Substitutions in a minibinder against a cyanobacterial response regulator receiver protein

The target is a response regulator receiver protein from Cyanobacteriota.

Target sequence: MSRILIAEDEERIAAFIEKGLINNGFQVAIADNGEAALQMLEDDAFDLLLLDMQLPIKSGWIVLEKLQAQKKYIPIIIISAYFDAREVINKLPNQNIIDYVAKPFRFADLLMRIQNSLRLSNSYLAQI

Starting binder: SPIGYYPLFDPDGDGVLYAREPDETEEEFLRRILELAKQSGNPEAIRMAREDLEEYLRRKRQQ

Here is the predicted structure of the unmutated complex.
Amino acid sequence: MSRILIAEDEERIAAFIEKGLINNGFQVAIADNGEAALQMLEDDAFDLLLLDMQLPIKSGWIVLEKLQAQKKYIPIIIISAYFDAREVINKLPNQNIIDYVAKPFRFADLLMRIQNSLRLSNSYLAQI
Amino acid sequence: SPIGYYPLFDPDGDGVLYAREPDETEEEFLRRILELAKQSGNPEAIRMAREDLEEYLRRKRQQ
């Protein structure tokens, strides 16, 4: 059973994603700011990070920079306004970032990208 | 603070996160959400959307 961390401060959005993922057999945890997300990633094992770039306290940019500096290999899907997600991919060609989803979105589209990301991660980990 | 995103699940467990349009007032957005919920046929989505619109109107009336 895959475990997903949602880093999202907007309660309605976090609950929407959480409910959909739980209904599809995932374990879910929510961090409502960047510092909490980094702490939870350090304290526990997750198979995927869903990251909103506009987090309070420590932004999504800081989260990405710290994960890259630590060489922590967790798949990351960015959920953000379309232009913000594209800028991140172009400026930080981080191996951890494997997809993005623009707001607004359909849950089924997010789910398909999550499932694809988990398949790729399993392939990568099997080679290490 | 004003509502800018609103999730609606249909009865089958799929759903959409809707965004308020740039030229849409919060009231117009909540009314649009209620209509989308009615089209989905999800009674819980309809109740939530109606309650949120009614609460917005109540707060606006008290100002």
């Amino acid at each position: 059973m895959s475990r997903i961390l949602i880093a999202e401060d907007e309660e309605r959005i976090a609950a929407f994603i959480e409910k959909g993922l739980i209904n599809n057999g995932f374990q879910v945890a929510i961090a409502d700011n960047g510092e909490a997300a980094l702490q939870m990633l350090e304290d526990d094992a997750f198979d995927l990070l869903l990251l909103d770039m506009q987090l309070p306290i420590k932004s999504g940019w800081i989260v990405l920079e710290k994960l890259q500096a630590q060489k922590k290999y967790i798949p990351i899907i960015i959920i953000s306004a379309y232009f913000d997600a594209r800028e991140v991919i172009n400026k930080l060609p981080n191996q951890n970032i494997i997809d993005y989803v623009a707001k607004p979105f359909r849950f089924a589209d997010l789910l398909m990208r999550i499932q694809n990301s988990l398949r790729l991660s399993n392939s990568y980990l099997a080679q290490i | 603070s004003p509502i800018g995103y609103y999730p609606l699940f249909d009865p089958d467990g799929d759903g959409v996160l809707y965004a308020r349009e740039p030229d849409e007032t919060e009231e117009e957005f909540l009314r649009r959400i209620l209509e989308l919920a009615k089209q989905s046929g999800n009674p819980e989505a309809i109740r939530m959307a109606r309650e949120d619109l009614e609460e917005y109107l109540r707060r606006k009336r008290q100002q």

All structures and binding effects described here come from a prediction model, not from bench experiments.

The first mutant, F9Y + D14E, outperforms the starting binder in silico by a wide margin. On the binder's first strand, Y9 lies against target F16 and K19, as the phenylalanine did. In the following loop, D14 had a salt bridge to target R106 and a hydrogen bond to the A108 backbone. The longer E14 instead hydrogen bonds to target N24 and rests on F107. That extra reach may help, though the two effects cannot be separated. This mutant becomes the incumbent.

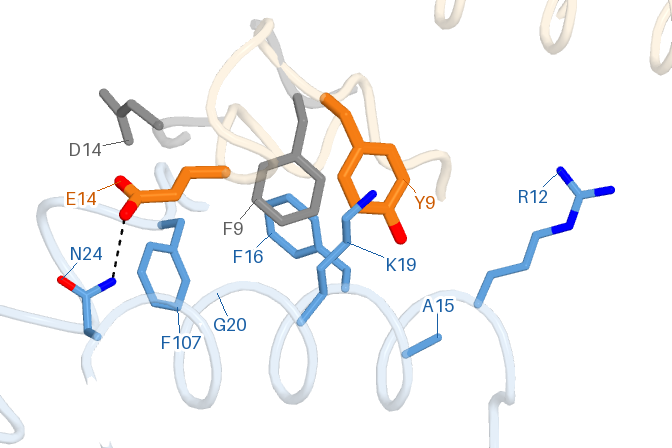
F9Y and D14E near target F16, K19, N24 and F107, with old side chains gray, new ones orange and target residues blue. Each close-up shows one of several predicted models, with close polar atoms joined by dashes; a bond that most other predictions lack is treated as absent in the text.

E14V + G15I is strongly disfavored by the calculation, and the model cannot place the binder reliably. Valine cannot make E14's hydrogen bond to target N24. Binder G15 bonds backbone to backbone with target F107, and a branched residue may resist the loop shape that glycine allows.

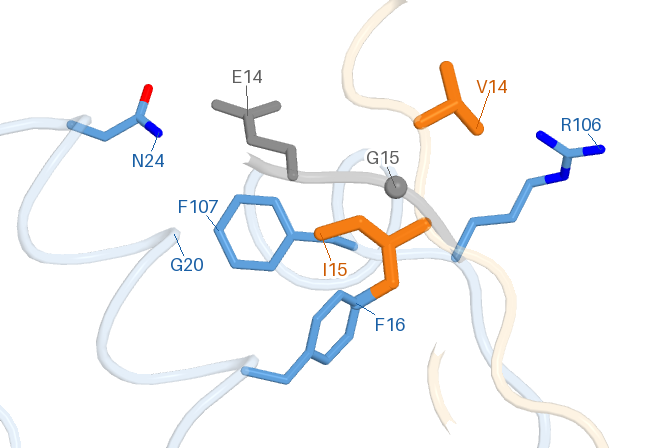
E14V and G15I with target F16, N24, R106 and F107.

I3S + P7Y also underperforms badly, with no dependable binding mode. Binder I3 only grazes target R12, whereas P7, in the first strand, sits against R12 and F16. Replacing that compact ring with a large aromatic seems the likelier problem.

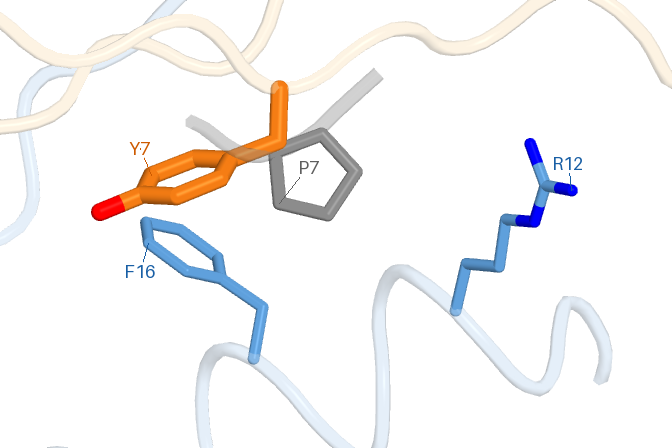
P7Y beside target R12 and F16.

The calculation heavily disfavors L17K + A19E and leaves the docking uncertain. Both positions are on the binder's second strand. L17 nestles among target I13, F16, K103 and F105 and pairs its backbone with F105, while A19 touches target P104. Charges are probably costly against these largely nonpolar surfaces.

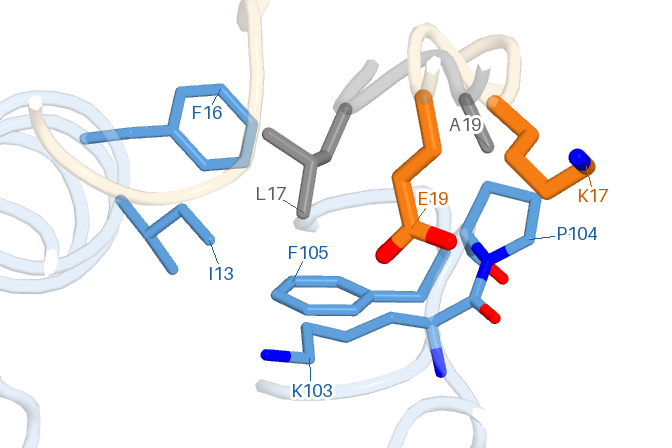
L17K and A19E, overlaid on the incumbent's pose, with target I13, F16, K103, P104 and F105.

With L17A + D52N, the binder greatly underperforms and again has no trustworthy placement. Alanine would leave much of the leucine's space empty. D52, on the binder's second helix, forms a salt bridge with target R12 that neutral asparagine cannot make. Either loss could be responsible.

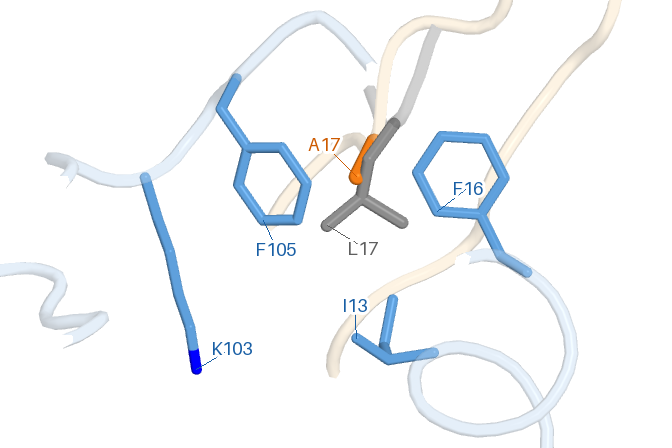
L17A among target I13, F16, K103 and F105.

L17V + D52E is strongly disfavored as well. E52 keeps the salt bridge to target R12, and V17 keeps the backbone bond and the packing on target I13, F16 and F105, but no longer reaches K103. Leucine's length may matter, although the longer acid could also carry a cost.

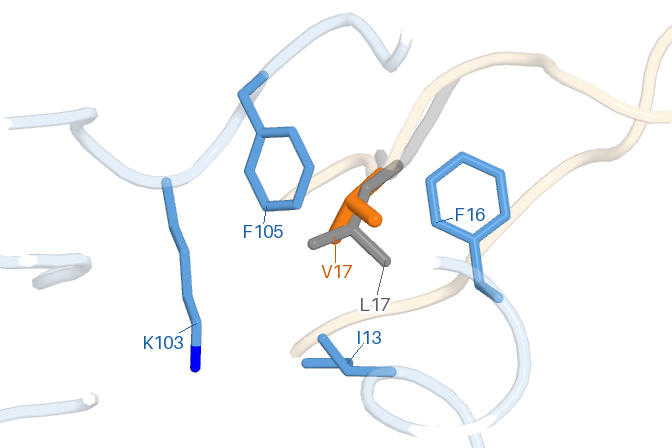
L17V with target I13, F16, K103 and F105.

Y9F + L17Q underperforms by a large margin, and no reliable complex emerges. The starting binder docked with F9 against target F16 and K19, so suspicion falls mainly on Q17, which would put a polar amide among target I13, F16 and F105.

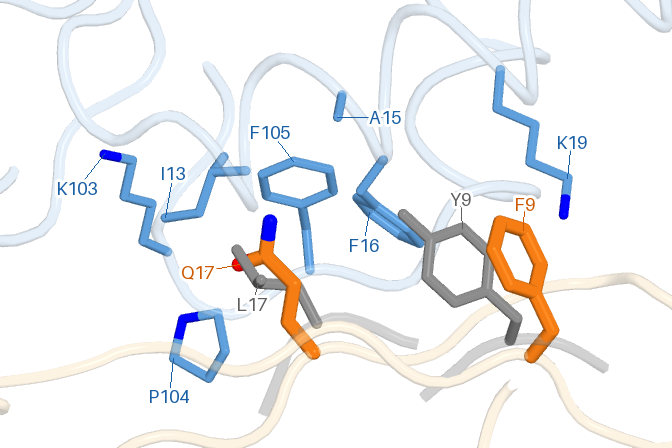
Y9F and L17Q near target I13, F16, K19 and F105.

E14Y + G15Y is sharply disfavored, with the binder's position left unresolved. The loop gives up the glutamate that bonds to target N24 and the flexible glycine next to F107. Adjacent aromatic rings may be hard to accommodate there.

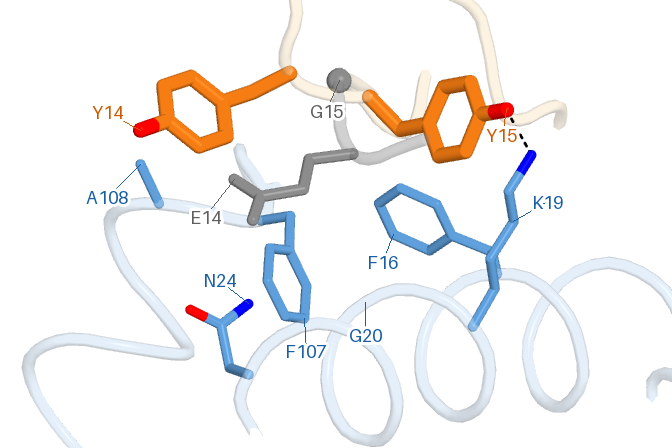
E14Y and G15Y near target F16, K19, N24 and F107.

E14S + A19M underperforms the incumbent in silico. The short S14 loses the bond to target N24 and only brushes F107 and A108. M19 touches target P104 as alanine did, while binder L17 loses contact with target K103. The larger residue thus finds no new partner, and the smaller one appears to lack reach.

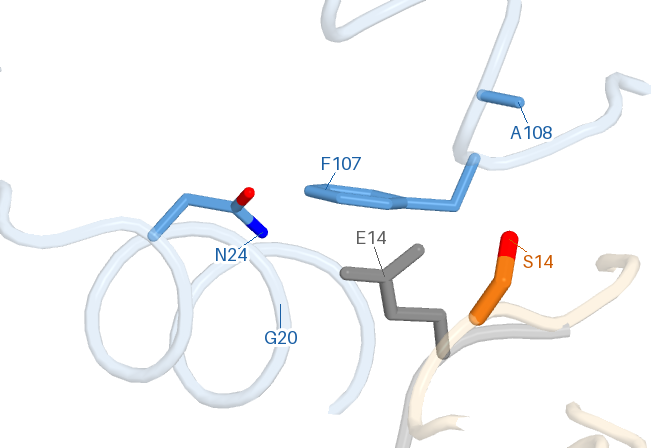
E14S with target G20, N24, F107 and A108.

The calculation strongly disfavors Y5H + V16A. H5, on the first strand, still meets target I13 and K103, and A16, on the second, still meets target R106. However, the binder shifts and its E14 loses the bond to target N24. The smaller side chains may hold the strands less firmly in place.

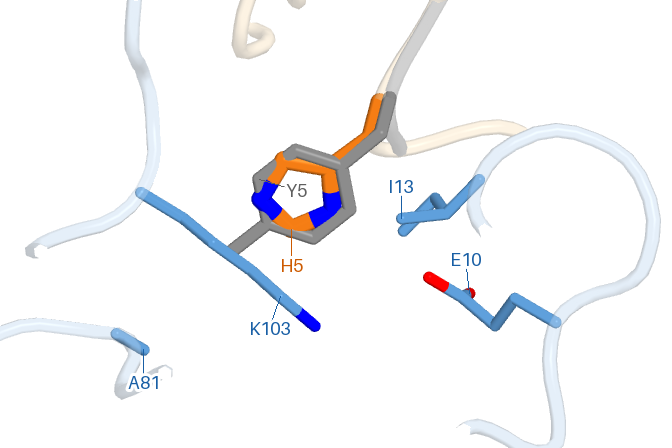
Y5H near target E10, I13, A81 and K103.

E14P + V16A falls far short of the incumbent in silico and yields no credible docking. Proline removes the carboxylate that bonds to target N24 and restricts the loop backbone, while alanine offers less surface to target R106. The preceding mutant still docked with A16, which suggests proline adds trouble of its own.

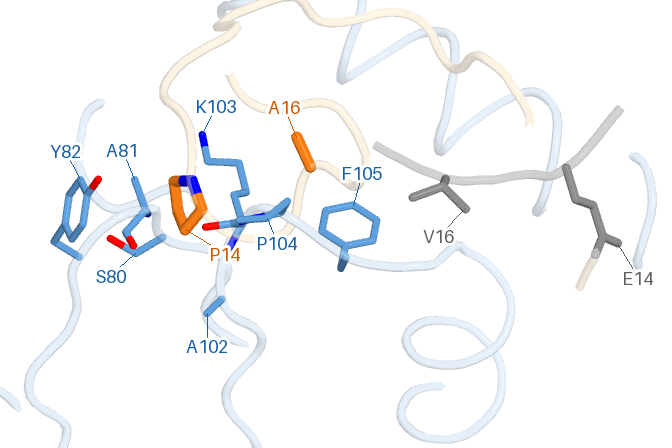
E14P and V16A, overlaid on the incumbent's pose, with target A81, Y82, K103, P104 and F105.

V16I + L17Y is heavily disfavored, and its placement is uncertain. Isoleucine is a modest enlargement beside target R106. Tyrosine brings a broad ring and a hydroxyl to the site between target I13, F16 and F105, so crowding there is a plausible explanation.

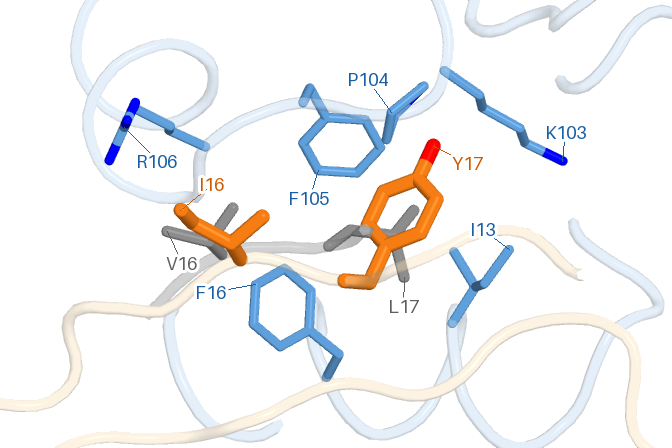
V16I and L17Y with target I13, F16, K103, F105 and R106.

Y5V + Y9N underperforms severely, without a well-defined complex. Both aromatic rings leave the binder's first strand, one from against target I13 and K103, the other from against F16 and K19. The smaller replacements probably cannot cover those surfaces.

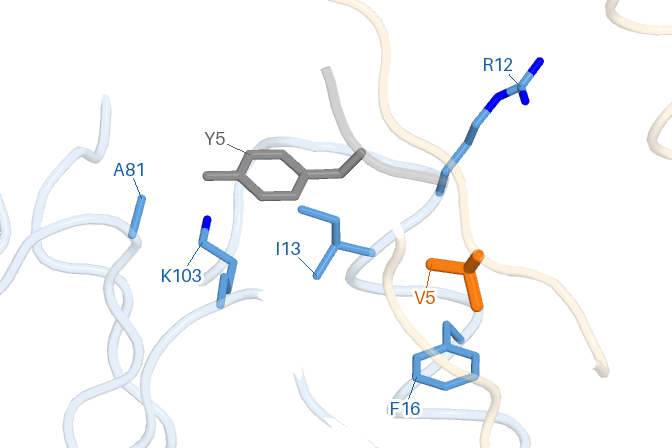
Y5V, overlaid on the incumbent's pose, near target I13, A81 and K103.

I3V + E14D is disfavored by the calculation. V3 has no lasting target contact, though binder Y6 now touches target R12. D14 recovers its salt bridge to target R106 and its bond to the A108 backbone, in place of the contacts with N24 and F107. This hints that glutamate's arrangement is preferable, but I3V may share the blame.

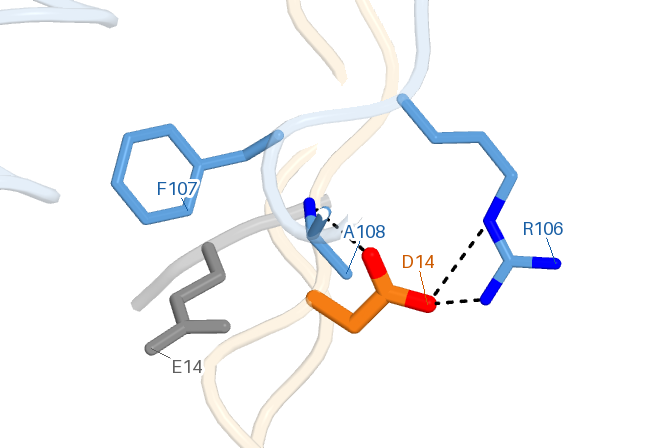
E14D with target R106, F107 and A108, the earlier binder overlaid on the new pose.

P7D + G15Y underperforms by a wide margin. D7 stays against target F16 but leaves R12, despite their opposite charges. Y15 keeps the backbone bond to target F107 and adds packing on F16, K19 and F107. The binder shifts, bringing I3, Y5 and E14 against target R12, E10 and R106 respectively, but its Y9 loses F16 and K19 and its E14 loses N24. The new tyrosine seems to compete for Y9's surface.

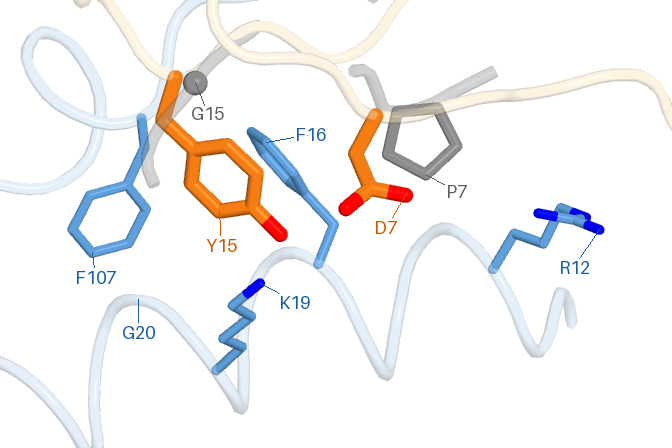
P7D and G15Y with target R12, F16, K19 and F107.

Y5Q + G13Y is strongly disfavored, and the model finds no convincing orientation. Glutamine removes the ring that lies on target I13 and K103. Binder G13, in the loop, just skims target K19, G20 and N23, where tyrosine might crowd the helix or distort the turn.

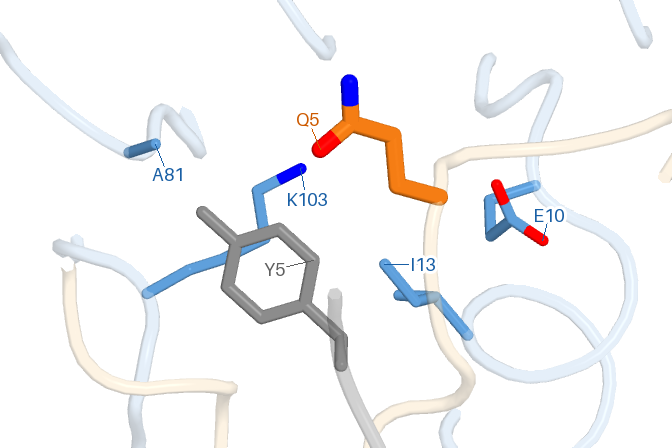
Y5Q, overlaid on the incumbent's pose, near target E10, I13, A81 and K103.

Y5F + V16T is favored by the calculation and becomes the incumbent. F5 keeps the ring against target I13 and K103, and T16 keeps a branched, strand-friendly shape against target R106. Dropping a hydroxyl near isoleucine and adding one near arginine is chemically sensible, but the unchanged contacts do not explain the gain.

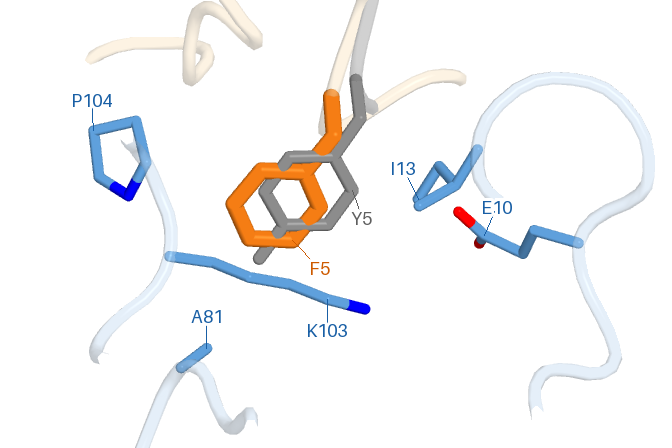
Y5F with target E10, I13, A81, K103 and P104.

L8V + D12N outperforms that incumbent in silico and replaces it. Position 8, on the first strand, has no consistent target contact with either residue, though valine generally suits strands. In the loop, D12 only grazed target N23, whereas N12 hydrogen bonds to it through the binder backbone. Binder Y6 also gains contact with target R12. A subtle adjustment of the binder's shape may be responsible, and neither substitution can be credited alone.

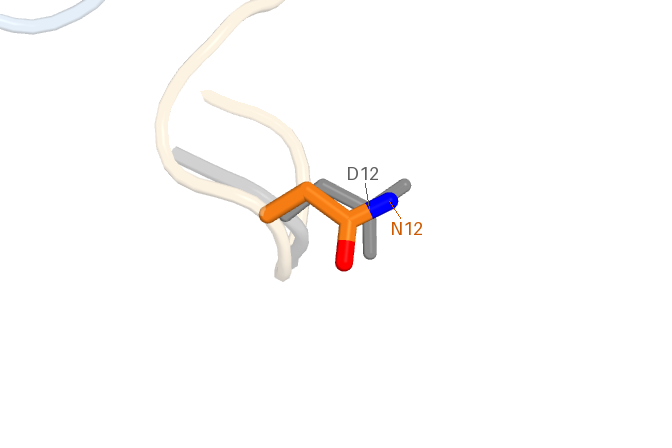
D12N, with no target residue near enough to be drawn.

The best design overall carries Y5F + L8V + F9Y + D12N + D14E + V16T. It far outperforms the starting binder in silico, and its interface is predicted with confidence.

Final binder: SPIGFYPVYDPNGEGTLYAREPDETEEEFLRRILELAKQSGNPEAIRMAREDLEEYLRRKRQQ

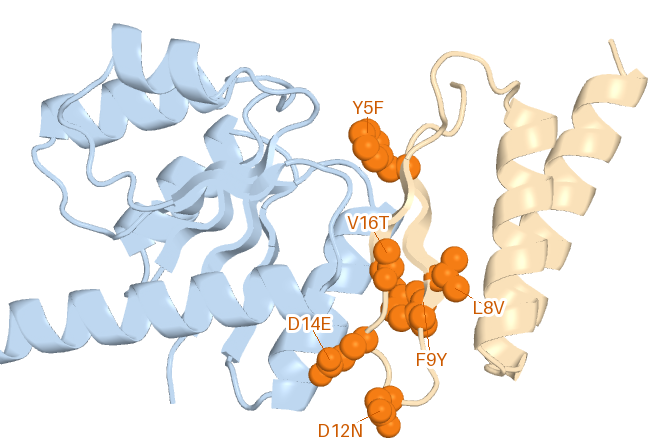
The final complex, with the target pale blue, the binder pale orange and side chains that differ from the start as orange spheres.

For this target, the predictions favor a pair of binder strands covering the nonpolar patch around target I13, F16 and F105, with backbone bonds from binder L17 to target F105 and from binder G15 to target F107. Leucine looks best suited to position 17, since every mutant with a smaller, larger, polar or charged residue there fares much worse, though each has a second substitution.

Around that center, the calculation favors aromatic rings at binder positions 5 and 9. In the final model, F5 lies on target I13, A81 and K103, while Y9 lies on F16 and K19 and hydrogen bonds to the F16 backbone. Compact residues fill in, with binder P7 against target R12 and F16, T16 against R106 and A19 against P104. The favored polar contacts are binder E14 to target N24, the N12 backbone to target N23, and the salt bridge from D52 to target R12.

The predictions argue against charge on the nonpolar patch, shrinking the aromatic residues, shortening E14, and putting bulk at binder positions 7, 13 or 15. Conservative substitutions that preserve the strand packing look the most promising, while extra contacts seem of little use if they displace existing ones.